Side-chain replacements in a nanobody against a Crp/Fnr family regulator

The target is a Crp/Fnr family transcriptional regulator from Rubinisphaera, possibly a single domain of it.

Target sequence: MYECETNVANCPIFRDMSEQEREAVFQLCEIREFRRGVSVLIEGNDHPHGVWTIRSGHCEVVHQSPEVGEKQVNFLHSGAIFGEISFFDPRPHSATVRVVEPAELLFFPTEALTELQESQPRAAQQFILNMGRIMAQKLRRIDARLLAEMVVTAGLPSSR

Starting nanobody, numbered sequentially along the chain: EVQLVESGGGLVQPGGSLRLSCAASGGDASLDDAGWFRQAPGKEREFVAAIDTSRDSTAYADSVKGRFTISADNSKNTAYLQMNSLKPEDTAVYYCAKSDDGNYDDWGQGTLVTVSS

All structures and outcomes described here are computed predictions rather than experimental measurements.

The first design combined G102→I and Y104→H in the binder's CDR3, and ranked far lower than the start. G102 had shared a backbone hydrogen bond with target H77, while Y104 had hydrogen-bonded to target H58 and rested against H58, F75 and H77. The variant could not be placed reliably on the target, so its contacts were unknown.

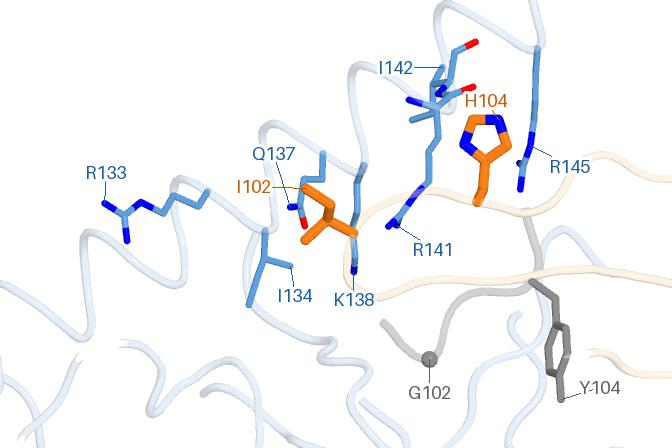
G102→I and Y104→H overlaid on the earlier pose near target K138, R141 and R145, with old side chains gray, new ones orange and target residues blue. These views use one predicted model apiece and draw its polar contacts as dashes; the text follows the consensus of the predictions, so the two can differ.

S99→N with Y104→F, both in CDR3, was computed to be strongly unfavorable. S99 had touched and hydrogen-bonded to target H77. Asparagine is bulkier, and phenylalanine lacks tyrosine's hydroxyl, so hydrogen bonds to both target histidines may have suffered. No dependable pose emerged.

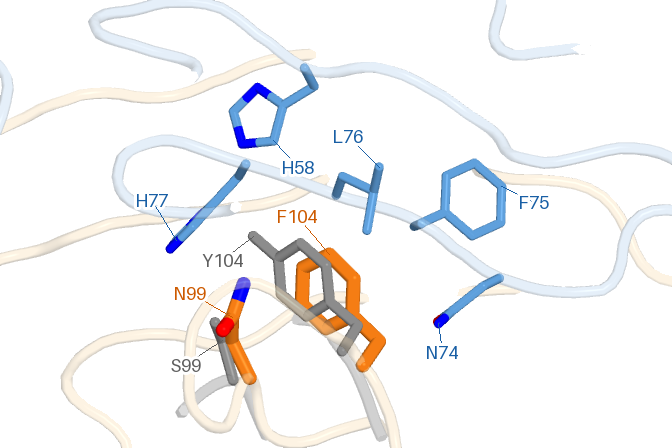
S99→N and Y104→F beside target H58, F75 and H77.

Pairing R55→N in CDR2 with Y104→F gave a large predicted loss. R55 had lain against target Y2 and T6, with a hydrogen bond to T6 and a salt bridge to E5. The new pose was uncertain. The missing hydroxyl, shared with the previous design, was a plausible cause, though untested alone.

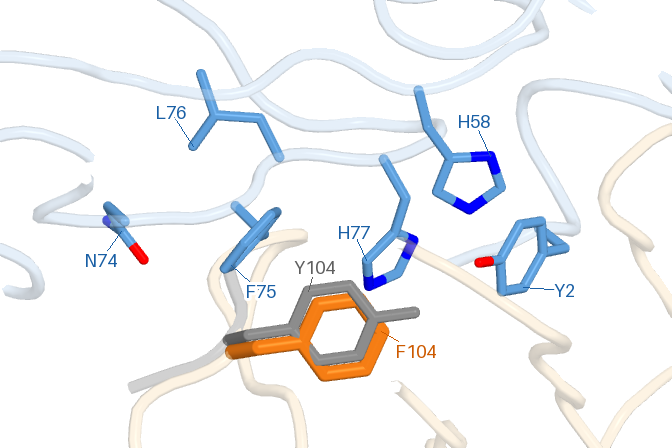
Y104→F with target H58, F75 and H77.

D32→I in CDR1 left the prediction essentially unchanged. Neither side chain made lasting contact with the target, which probably explained the indifference to charge here. The start remained the running best.

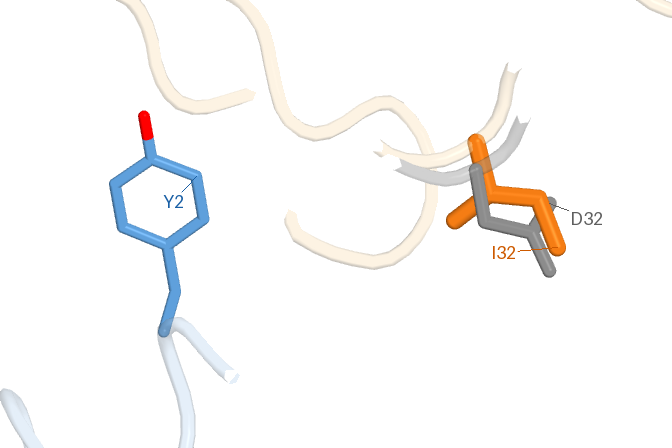
D32→I with target Y2.

R55→L together with D100→T in CDR3 came out about level. Leucine gave up arginine's polar bonds but nestled against target Y2 and E3. Threonine lost D100's salt bridge and backbone hydrogen bond to target R141. Either those bonds mattered little or the new packing offset them, and the pair was not kept.

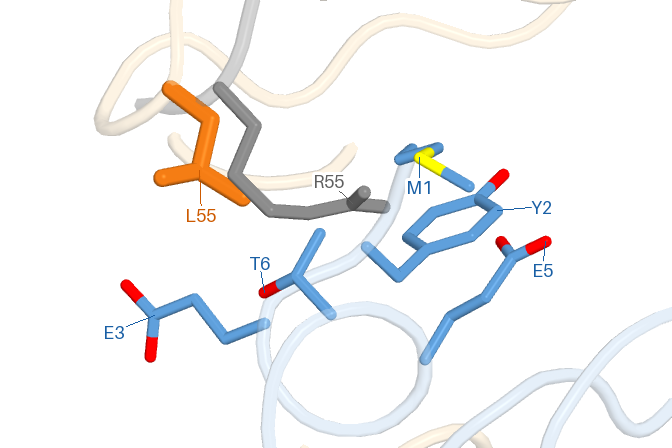
R55→L beside target Y2, E3, E5 and T6.

For Y104→H alone, the predicted effect was strongly negative. No reliable pose remained. Histidine's smaller, more polar ring presumably could not both reach target H58 and cover F75 and H77 as tyrosine had. This replacement by itself could have accounted for the first design's result.

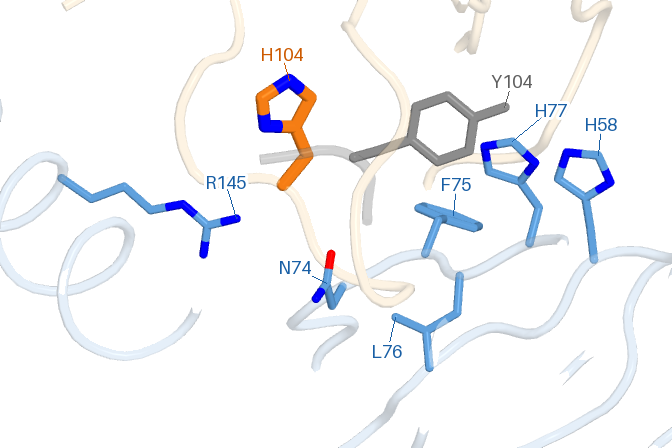
Y104→H overlaid on the earlier pose, among target H58, F75 and H77.

D101→S with Y104→G ranked far lower. In CDR3, D101 had formed a salt bridge with target R15 and a backbone hydrogen bond with target A80. The replacements removed that charge and the entire tyrosine side chain, and the model could not settle on a pose.

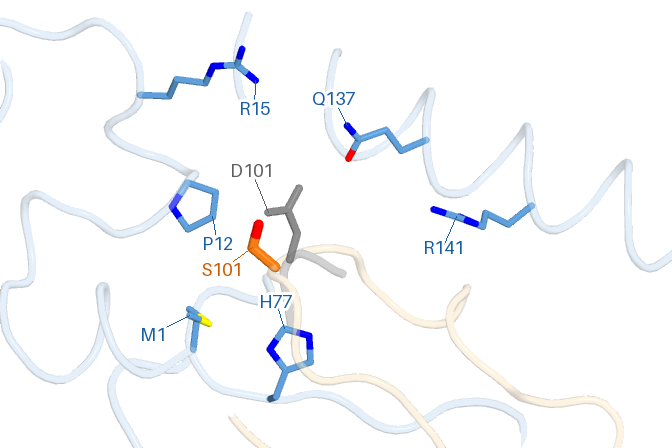
D101→S near target R15, H77 and R141.

Y104→K on its own came out far behind in the prediction, with no trustworthy placement. Lysine is long but flexible and charged, and was probably a poor substitute for a flat ring against target F75 and its neighboring histidines.

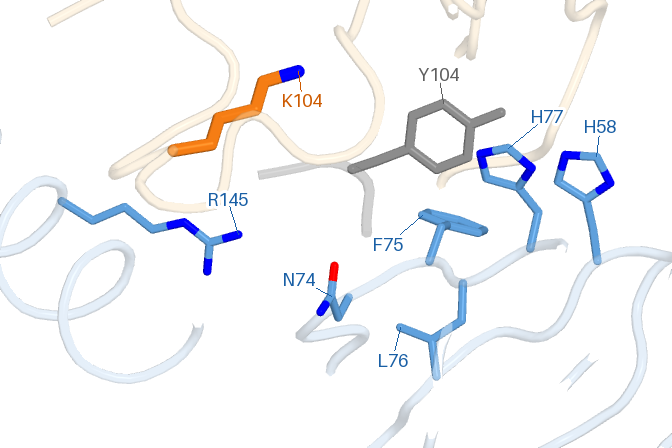
Y104→K overlaid on the earlier pose, among target H58, F75 and H77.

D33→M in CDR1 with Y104→S produced a large predicted loss. D33 had touched target Y2 and hydrogen-bonded to H77. Serine offered a hydroxyl without tyrosine's ring or reach, which may have been enough to leave the pose unresolved. Methionine's own effect could not be separated.

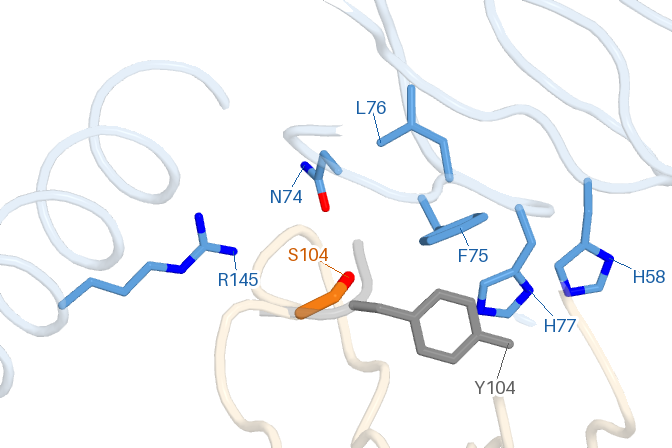
Y104→S overlaid on the earlier pose, near target H58, F75 and H77.

N103→W with D105→N, both in CDR3, was computed to be favorable. N103 had only grazed the target, whereas tryptophan lay against N74, L76, A80 and K138 and hydrogen-bonded to the backbone of I81. N105 still leaned on target R141 but lost the salt bridge. Elsewhere, binder R55 gained contact with target E3, and binder D33 left Y2. The large ring plausibly occupied underused space between the target's strands and a helix, although neither replacement was tested alone. This design became the running best.

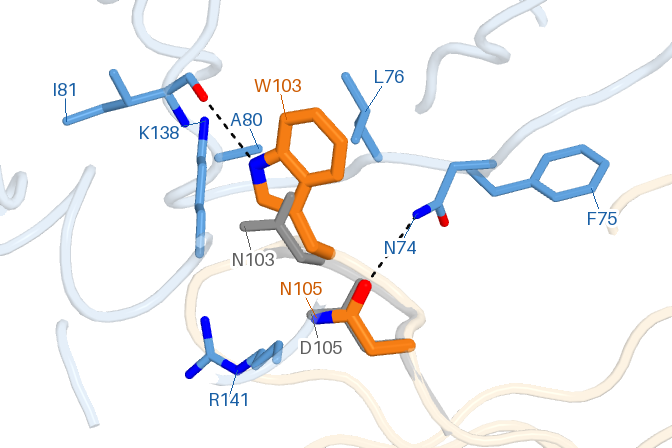
N103→W and D105→N among target N74, L76, A80, I81, K138 and R141.

D101→E with G102→E ranked far lower than the new running best. In that model, D101 was paired with target R141, and G102 kept its backbone bond to H77. A longer acid next to an added charge may have crowded the loop, but the pose was too uncertain to tell.

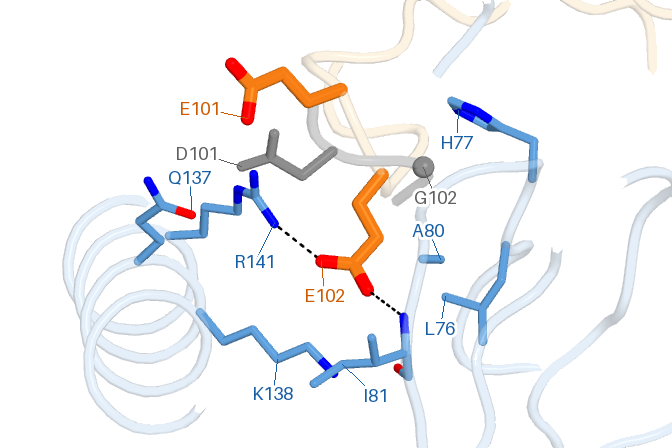
D101→E and G102→E near target H77, A80 and R141.

D33→V brought a predicted gain. Valine traded the hydrogen bond to target H77 for packing against Y2 and H77, suggesting that these rings suited a compact nonpolar neighbor. Binder W103 also reached target V61, and binder N105 gained a backbone hydrogen bond to target R145. V33 joined the running best.

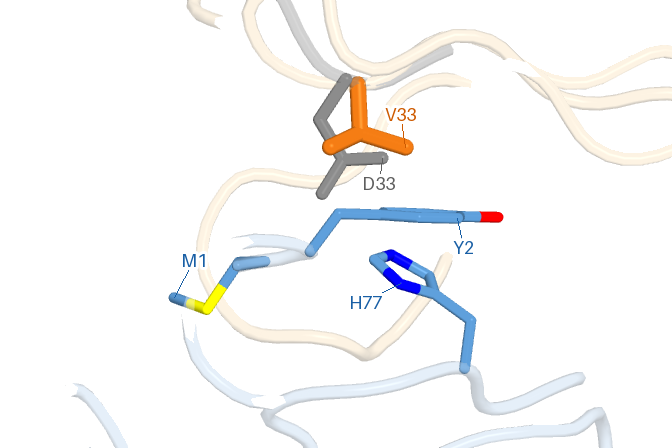
D33→V with target Y2 and H77.

G102→A with Y104→K was computed to be highly unfavorable and yielded no credible pose. In the running best, Y104 made its earlier contacts plus a backbone hydrogen bond with target F75. Lysine there had already caused a large predicted loss alone, so little could be inferred about alanine.

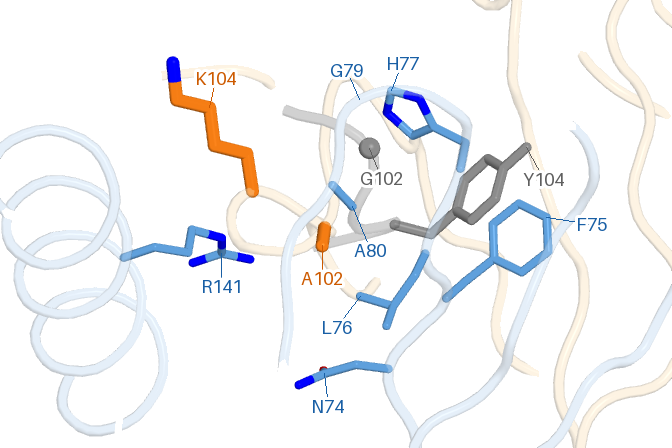
G102→A and Y104→K near target F75, H77 and A80.

R55→K with D101→G came out behind in the prediction. R55 had lain against target Y2 and E3 and hydrogen-bonded to Y2's backbone, but lysine merely brushed M1 and T6. Glycine gave up the salt bridge to target R141, and binder W103 lost its bond to target I81. Since an earlier design had tolerated leucine at 55, the loosened CDR3 seemed the likelier cause.

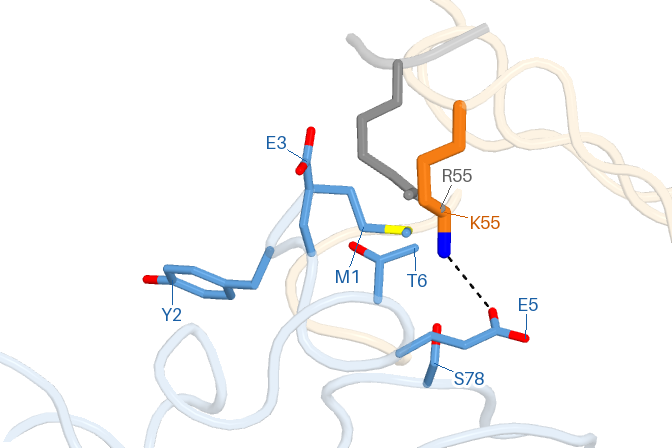
R55→K beside target M1, Y2, E3 and T6.

The predicted effect of D101→K with N105→E was strongly negative. K101 touched target M1 and Q137 but put a positive charge near R141, where aspartate had been attracted. E105 stayed against R141 and exchanged the backbone bond to target R145 for a salt bridge, while binder W103 lost contact with target V61. Repulsion at 101 may have outweighed the new charge pair.

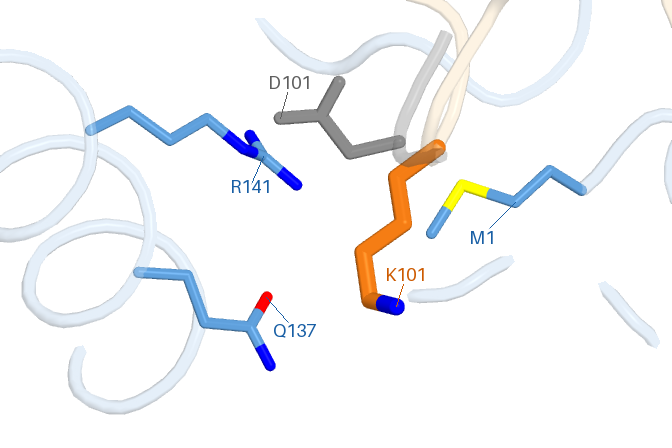
D101→K with target M1, Q137 and R141.

G26→S in CDR1 with D56→G in CDR2 ranked higher. Neither position engaged the target steadily before or after, so the contacts did not explain the gain. Both replacements were carried into the running best.

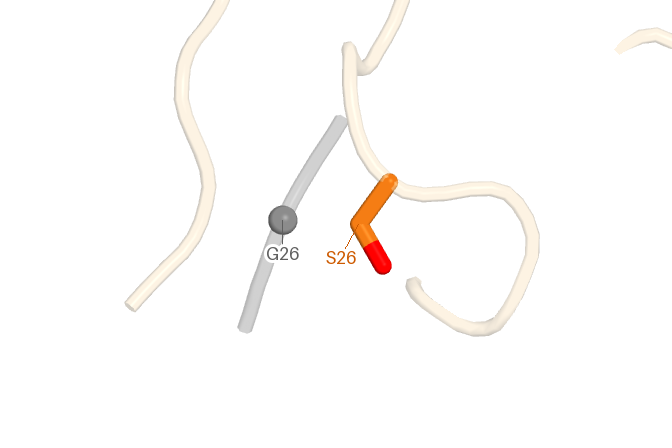
G26→S, with no target residue close enough to be drawn.

D101→R with G102→F resulted in a large predicted loss. R101 made a backbone hydrogen bond to target H77 but had no salt bridge to R141. F102 kept glycine's backbone bond and added packing against target P12, G79 and A80. However, binder V33 left target H77, and W103 left V61 and A80. Binder E44 and E46 gained salt bridges to target R98 and R36, and binder D52 bonded to target Y2's backbone. The nanobody seemed to have shifted, gaining outlying bonds at the expense of central packing.

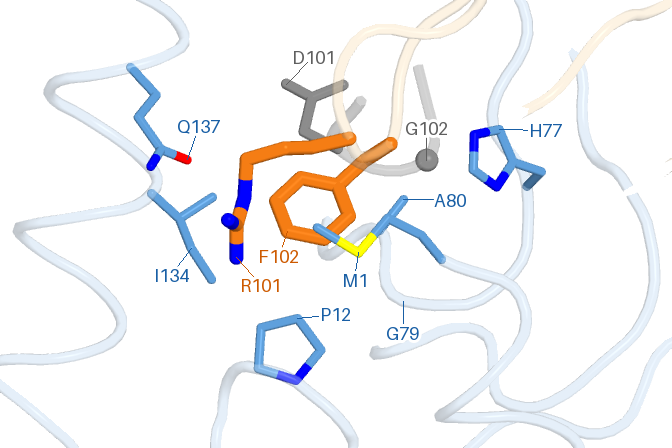
D101→R and G102→F near target P12, H77, G79 and A80.

The best design overall carried G26→S, D33→V, D56→G, N103→W and D105→N. It ranked far higher than the start, and its interface was predicted with confidence.

Final nanobody: EVQLVESGGGLVQPGGSLRLSCAASSGDASLDVAGWFRQAPGKEREFVAAIDTSRGSTAYADSVKGRFTISADNSKNTAYLQMNSLKPEDTAVYYCAKSDDGWYNDWGQGTLVTVSS

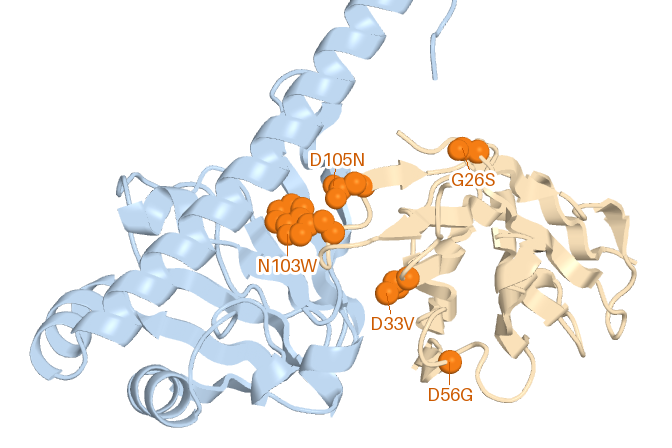
The final complex, with the target pale blue, the binder pale orange and side chains that differ from the start as orange spheres.

Against this target, the predictions favored an interface centered on CDR3. Tyrosine at binder position 104 covered target H58, F75 and H77 and hydrogen-bonded to H58, and every design that replaced it ranked far lower. Tryptophan at 103, introduced with asparagine at 105, suited the surface formed by target V61, N74, L76, A80 and K138. Compact, nonpolar valine was preferred to aspartate at 33, beside target H77. Binder framework residues F37, R45 and W107 supported this center by lying against target F75.

The predictions also favored retaining binder S99 and G102 for their bonds to target H77, and D101 opposite target R141, although these were only ever replaced in pairs. Positions 32, 55 and 100 appeared more tolerant. The changes to avoid were removing Y104, placing a positive charge at 101, and, less certainly, enlarging 102. Added salt bridges were not enough to rescue designs that disturbed the modelled packing around W103.